# Substitutions in a minibinder against Pyrroline-5-carboxylate reductase catalytic N-terminal domain-containing protein

Target sequence: MKIGIIGAGNIGGNLTRRLAALGHDVSVANSRGPETLTELAEETGATPVRAEDAARGAEIVVVTVP

Starting binder: MRYKYEIWVAFDGETLFLADNLDDLEEPDAETIKNNSKKAYEFAKKYYPEAVKKDAIRLFVSKNVSKEDIEELIDIALEVLREELENQ

Predicted starting complex, target first:
């Protein structure tokens, strides 16, 4: 599935790792910008995106920010 | 893409709380996602006030997602929330 994740703290990062490991097409965003997510992206294969782009084409959007 | 509903998933260490908004949704931009999350939060606050004090995972689900995929996502969300509580 195409999954967009908004929030990359402890919860969002854990979701990104699990969902990418299952083979989903994961885009991940936070409030700081995709350049702050390079390490998570390299670890998982998830695509870092801007928050405004996280829902683009996604069958599911996950929101983990308060 | 149009989302059929939002599922709000919370866990207090003992009980899994699920709240949803089953209304058909317009294709979401950021404001639409925020407004639908607010509705689910207000519902959970009214009926499950202790759950809203915990971290939550909100799932916006399109109409083409299978029941089995939704159930798997809820299970993964619970595992993540459980791990977060254990690490506190």
């Amino acid at each position: 599935m195409k999954i967009g994740i908004i929030g990359a703290g402890n919860i969002g990062g854990n979701l990104t790792r699990r969902l990418a490991a299952l083979g989903h097409d994961v885009s991940v965003a936070n409030s700081r910008g995709p350049e702050t997510l390079t390490e998570l992206a390299e670890e998982t294969g998830a695509t870092p995106v801007r928050a405004e782009d996280a829902a683009r084409g996604a069958e599911i959007v996950v929101v983990t920010v308060p | 893409m149009r989302y059929k509903y939002e599922i709000w998933v919370a866990f207090d260490g003992e009980t899994l709380f699920l709240a949803d908004n089953l209304d058909d949704l317009e294709e979401p931009d950021a404001e639409t996602i925020k407004n639908n999350s607010k509705k689910a939060y207000e519902f959970a606050k009214k009926y499950y006030p202790e759950a809203v004090k915990k971290d939550a995972i909100r799932l916006f689900v399109s109409k083409n997602v299978s029941k089995e995929d939704i159930e798997e996502l809820i299970d993964i969300a619970l595992e993540v929330l459980r791990e977060e509580l254990e690490n506190q």

All structures and binding outcomes here were computed, and none was measured in an experiment.

## F60→L/L73→K/V80→I

The binder's F60 paired its backbone with target V61 and lay against V61 and V63. Binder L73 touched target I60, and binder V80 sat among target I11, N14, L15 and R18.

Predicted affinity turned out far lower than for the starting design, and no reliable pose emerged. Putting a charged lysine beside an isoleucine was a plausible cause, but the three substitutions could not be separated.

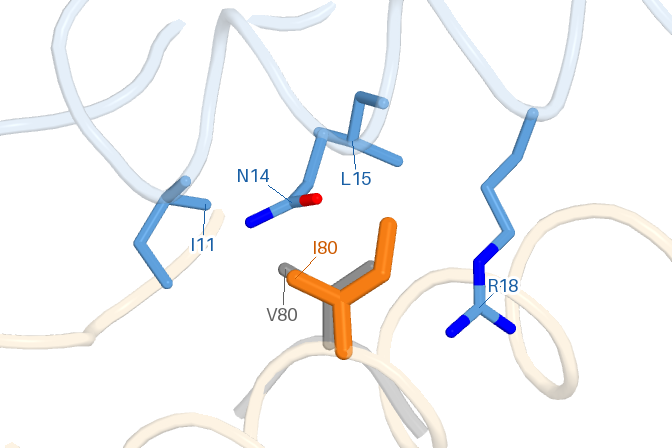
V80→I beside target I11, N14, L15 and R18, with the old side chain gray, the new one orange and target residues blue. Throughout, dashed lines are the polar contacts of just the one model drawn; some don't hold up in repeat predictions, and the text doesn't count them.

## R58→I/F60→M/E84→F

Binder R58 touched target V63 and hydrogen-bonded to the backbones of V63 and V65. Binder F60 covered target V61 and V63, while binder E84 rested against target N10 and I11.

Versus the starting design, this candidate was predicted to be about as good a binder. The backbone pairing held, and binder A56 extended it to target V65. Among the binder's new side chains, I58 touched target V65, M60 kept V61 but lost V63, and F84 retained N10 and I11. Gains and losses may have cancelled.

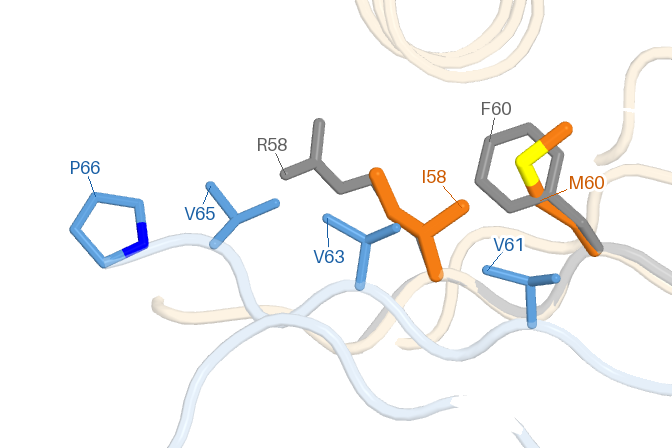
R58→I and F60→M beside target V61, V63, V65 and P66.

## I57→Y/V65→I/E83→R

Binder I57 nestled against target I11 and L15, and the binder's V65 touched target M1, E59 and I60. Binder E83 hydrogen-bonded to target N14 and formed a salt bridge with R18.

Carrying these substitutions, the binder was severely impaired in predicted binding and could not be placed with confidence. Arginine facing target R18 would turn attraction into repulsion, and tyrosine might have crowded position 57, though neither was tested alone.

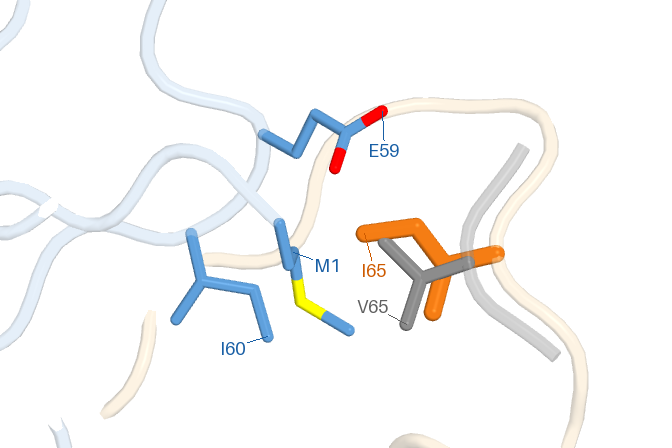
Binder V65→I beside target M1, E59 and I60.

## I33→L

Binder I33, in the first helix, only grazed target A55, V61 and V63.

This candidate's computed affinity seemed about the same as the starting design's. The leucine brushed target I6 and V61, so one light hydrophobic contact had apparently replaced another.

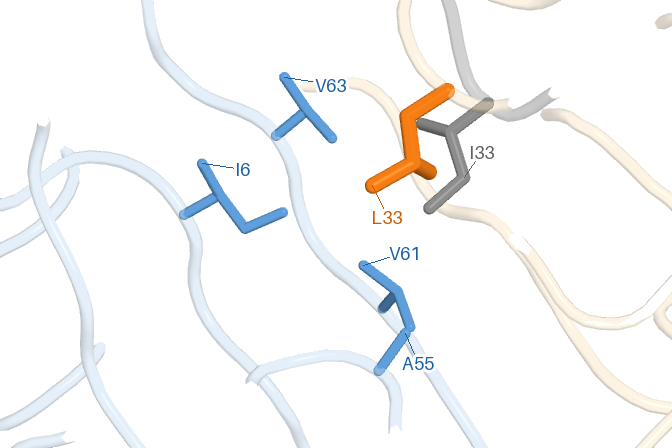
I33→L beside target I6, A55, V61 and V63.

## E84→H

Binder E84, near the end of the third helix, lay against target N10 and I11.

One would expect this candidate to bind more tightly than the starting design, and it became the best design so far. Histidine touched the same residues, so the contacts did not explain the gain. A mostly uncharged ring that can hydrogen-bond may suit an asparagine and isoleucine pair better than a carboxylate does.

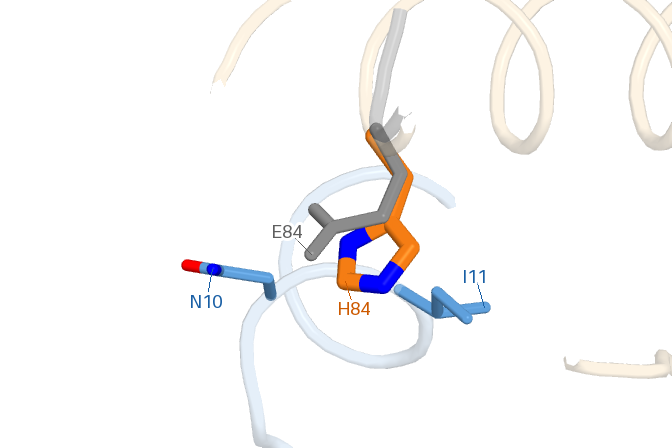
E84→H beside target N10 and I11.

## F60→W/L81→F

Binder F60 lay across target V61 and V63, while binder L81 just reached target I11.

Modelled affinity came out lower than for the best design so far. The binder's W60 lost target V63, although its F81 met I11 more fully. Binder I57 left target I11 and gained V62 and T64, and binder L73 gained target L19. The larger rings may have shifted the fit.

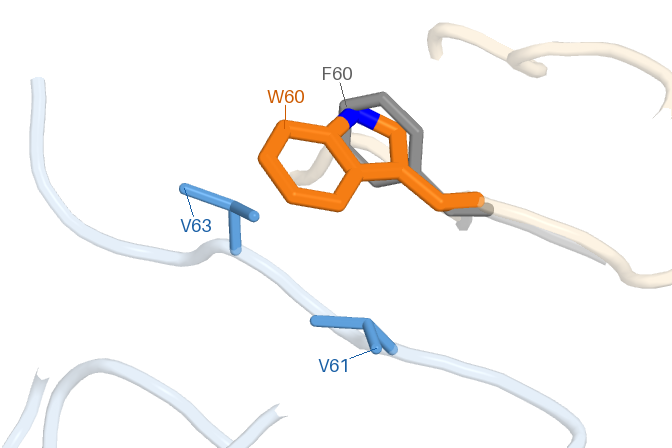
F60→W beside target V61 and V63.

## L73→M

Binder L73, in the third helix, rested on target I60.

Against the best design so far, this candidate was predicted to be an equally good binder. Methionine kept target I60 and also reached L19. Its greater flexibility may have offset the added contact.

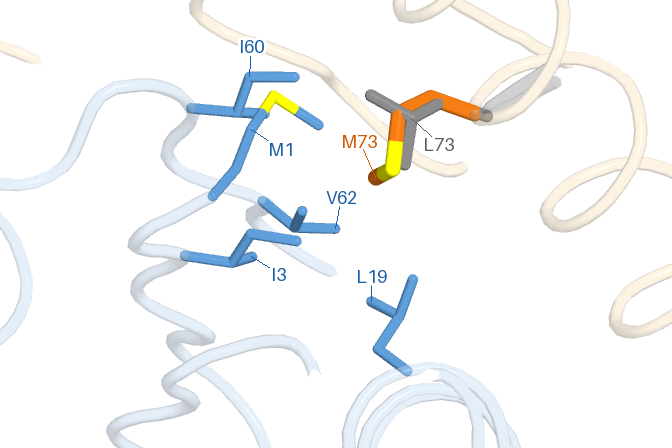
L73→M beside target M1, I3, L19, I60 and V62.

## L22→E/K34→I/R58→N

Neither L22, in the binder's second strand, nor K34, in its first helix, touched the target consistently. Binder R58 touched target V63 and paired with its backbone.

With these substitutions, predicted binding improved over the best design so far, and all three were carried forward. Binder E22 stayed out of contact, I34 met target I6, and N58 kept only the backbone bond. The binder's S37 and Y41 now reached target V63 and V65 respectively, and its Y3 hydrogen-bonded to the backbone of target A55. The first helix seemed to have settled onto the target's hydrophobic strands, though no single substitution could be credited.

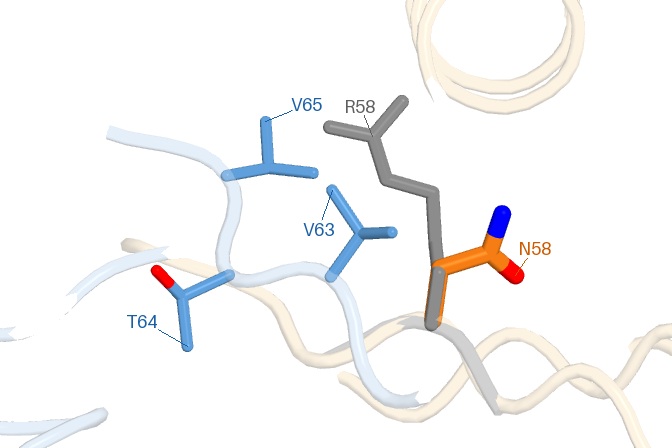
R58→N beside target V63, T64 and V65.

## K38→L/A56→T

Binder K38, in the first helix, made no lasting contact with the target. Binder A56, in the third strand, paired its backbone with target V65.

This candidate's computed affinity appeared higher than that of the best design so far, which it replaced. Binder L38 brushed target V65, while T56 kept the pairing and added a hydrogen bond to that residue's backbone, presumably through its hydroxyl. Threonine also suits strands, but either substitution could have supplied the gain.

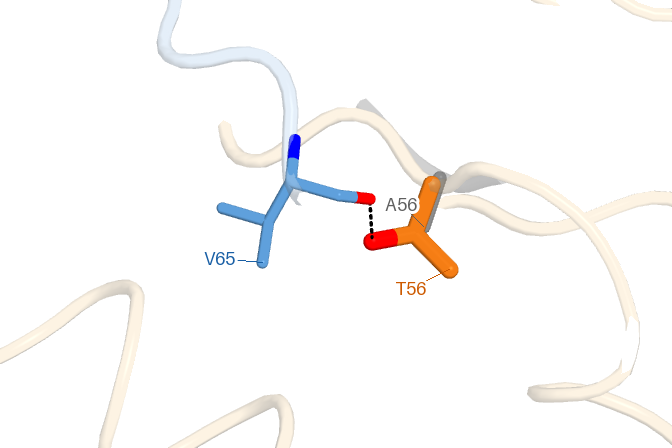
A56→T beside target V65.

## I57→V

Binder I57 reached from the third strand to I11 and L15 in a target helix.

One would expect this candidate to bind about as tightly as the best design so far. Valine made only light contact with target I11, L15, V62 and V63. A slightly smaller branched hydrophobic residue was apparently tolerated.

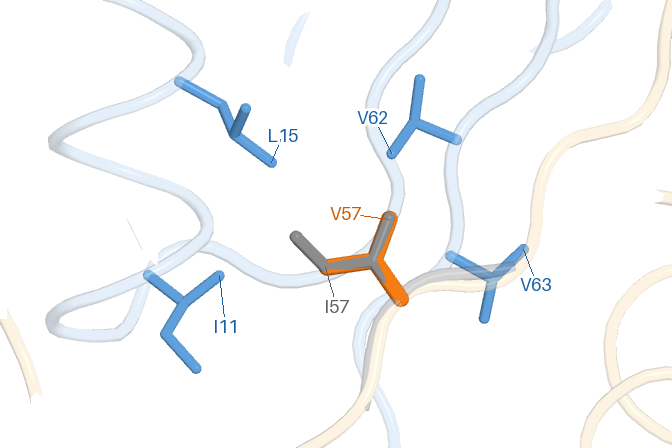
I57→V beside target I11, L15, V62 and V63.

## T32→I

Binder T32, in the first helix, had no regular contact with the target.

Predicted affinity turned out far below that of the best design so far. Isoleucine did not engage the target either, yet binder Y3 and T56 lost hydrogen bonds to the backbones of target A55 and V65 respectively, and binder Y41 lost target P66. The effect was probably indirect, perhaps through the placement of the helix.

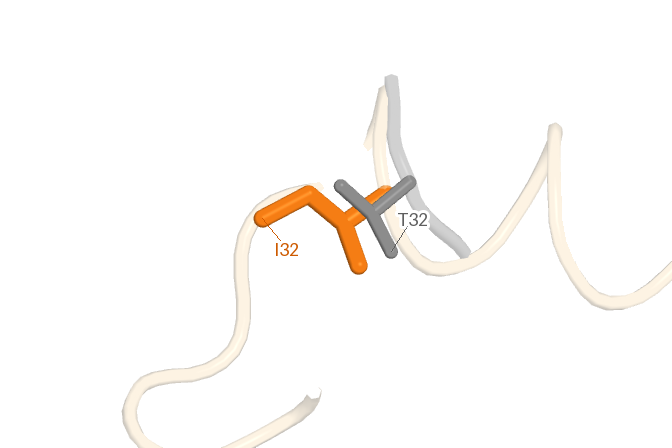
T32→I, with no target residue close enough to draw.

## N21→F/I57→V/L73→M

Binder N21, in the second strand, made no sustained target contact. Binder I57 touched target I11 and L15, and binder L73 touched target I60.

Versus the best design so far, this candidate was predicted to be a much weaker binder. F21 stayed out of contact, V57 loosened, and M73 added target L19. Binder I76 and V80 gained target L19 and R18 respectively, but the binder's M1 lost target A58 and E59, and its Y3 lost the bond to target A55. The other two substitutions had each been neutral, so suspicion fell on N21→F or the combination.

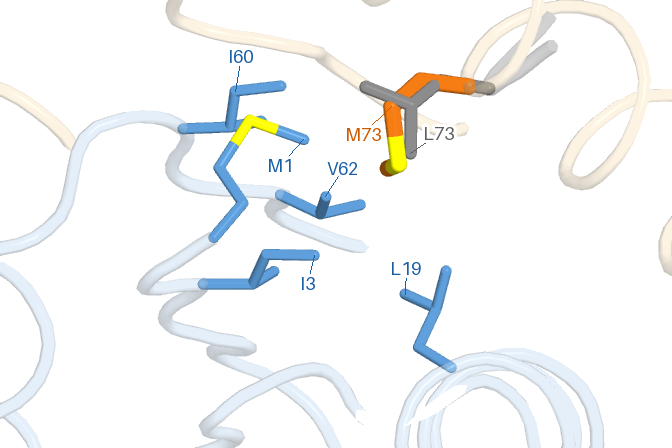
L73→M beside target M1, I3, L19, I60 and V62.

## D55→V

Binder D55, in the loop before the third strand, lay against target I11.

Carrying valine, the binder was greatly impaired in predicted binding relative to the best design so far, and no dependable pose was found. A hydrophobic neighbour for an isoleucine looked sensible, but aspartate often stabilizes turns and may have been shaping this loop.

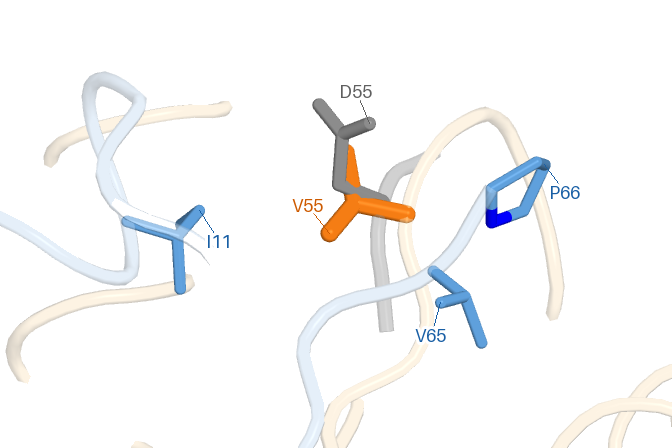
D55→V beside target I11, V65 and P66.

## L73→M in the updated binder

Binder L73 still touched target I60, now in a design carrying the substitutions at 22, 34, 38, 56 and 58.

Computed affinity seemed to match that of the best design so far. Methionine again reached target L19 as well as I60, suggesting that either hydrophobic side chain fitted here.

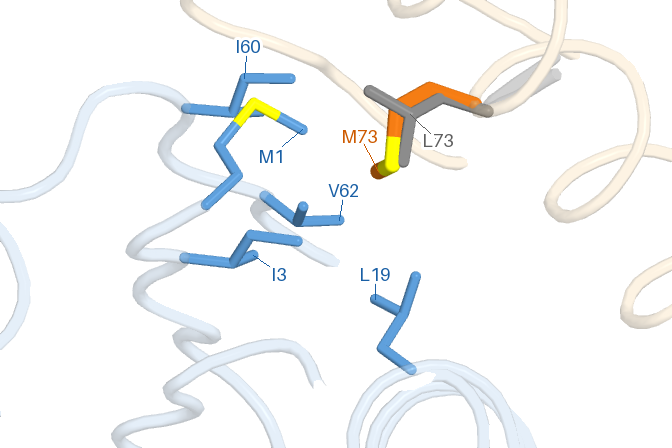
L73→M near target M1, I3, L19, I60 and V62.

## I33→L/R82→K

Binder I33 by now sat against target V61, while binder R82, in the third helix, had no persistent target contact.

One would expect this candidate to bind about as well as the best design so far. Leucine kept target V61 and lysine remained uninvolved. Both substitutions preserved the chemistry, which probably explained the lack of change.

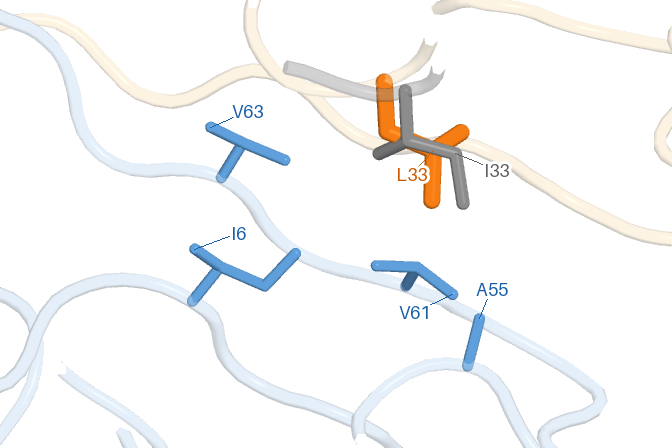
I33→L near target I6, A55, V61 and V63.

## I57→V/N64→T

Binder I57 touched target I11 and L15, and binder N64, in the loop after the third strand, skimmed target E59.

Modelled affinity proved lower than for the best design so far. The binder's V57 held target L15 but lost I11, its T64 still skimmed E59, and its V80 gained R18. Since valine alone had been tolerated, threonine may have suited the loop poorly, by itself or together with valine.

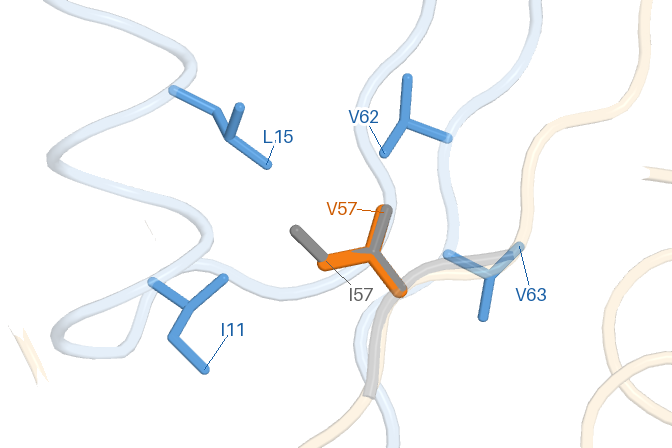
I57→V near target I11, L15, V62 and V63.

## L38→F/D55→Q/L59→I

Binder L38 lightly touched target V65, binder D55 met target I11, and binder L59 rested on target V62.

Against the best design so far, this candidate was predicted to be a far weaker binder. The contacts did not explain it. The binder's F38 sat more firmly on target V65, Q55 kept I11 and hydrogen-bonded to the backbone of P66, I59 kept V62, and V80 gained R18. Losing aspartate at 55 may again have mattered, though it was not isolated here.

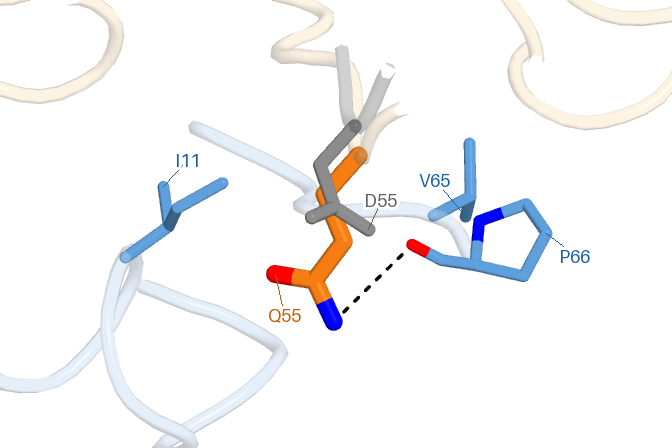
D55→Q beside target I11, V65 and P66.

## A30→Y/I57→D/E79→Q

Binder A30 touched target E52, binder I57 lay against target I11 and L15, and binder E79 was only just in reach of target R18.

With these substitutions, predicted binding fell far below the best design so far, and no trustworthy pose remained. Burying a charged aspartate among hydrophobic residues was a likely cause, although the bulky tyrosine or the lost charge near target R18 could have contributed.

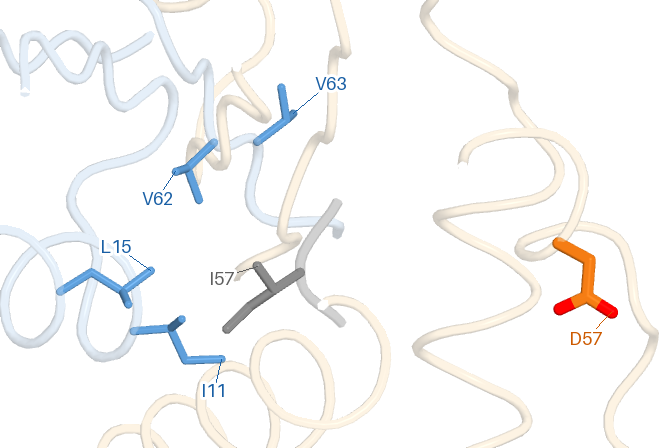
I57→D laid onto the earlier design's pose, beside target I11, L15, V62 and V63.

## What the predictions favored

The best design overall carried L22→E/K34→I/K38→L/A56→T/R58→N/E84→H and was predicted to bind far better than the starting design, with a confidently modelled interface.

Final binder: MRYKYEIWVAFDGETLFLADNEDDLEEPDAETIINNSLKAYEFAKKYYPEAVKKDTINLFVSKNVSKEDIEELIDIALEVLREHLENQ

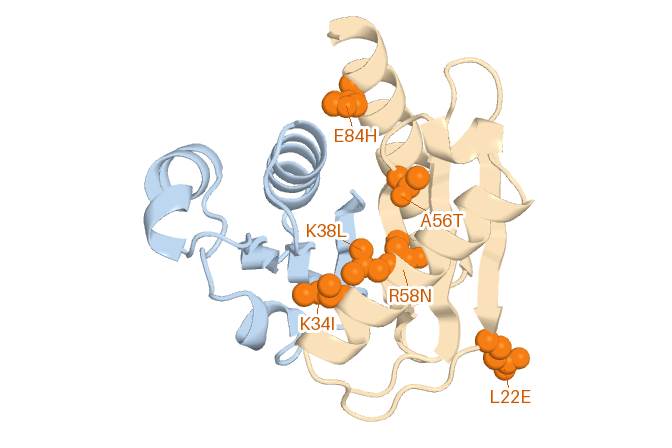
The whole final complex, with the target pale blue, the binder pale orange and side chains that differ from the start as orange spheres.

The predictions favored a binder strand paired with the target's backbone, with binder T56, N58, F60 and S62 bonding to target V65, V63, V61 and E59 respectively. Hydrophobic side chains covered both sides. On one side, binder I33, I34, Y41 and F60 met target I6, V61, V63 and V65. On the other, binder I57, L59, L73 and V80 met target I11, L15, I60 and V62. Leucine at 33, valine at 57 and methionine at 73 were each tolerated without predicted gain.

The target helix also took polar partners. Binder E83 engaged target N14 and R18, and binder H84 hydrogen-bonded to target N10 in the final model.

The predictions argued against D55→V and T32→I, each very costly alone. Less certainly, since these came in combinations, they disfavored charges facing the hydrophobic patch, a positive residue opposite target R18, and larger rings at binder positions 57 and 60. Extra contacts alone did not reliably improve predicted binding.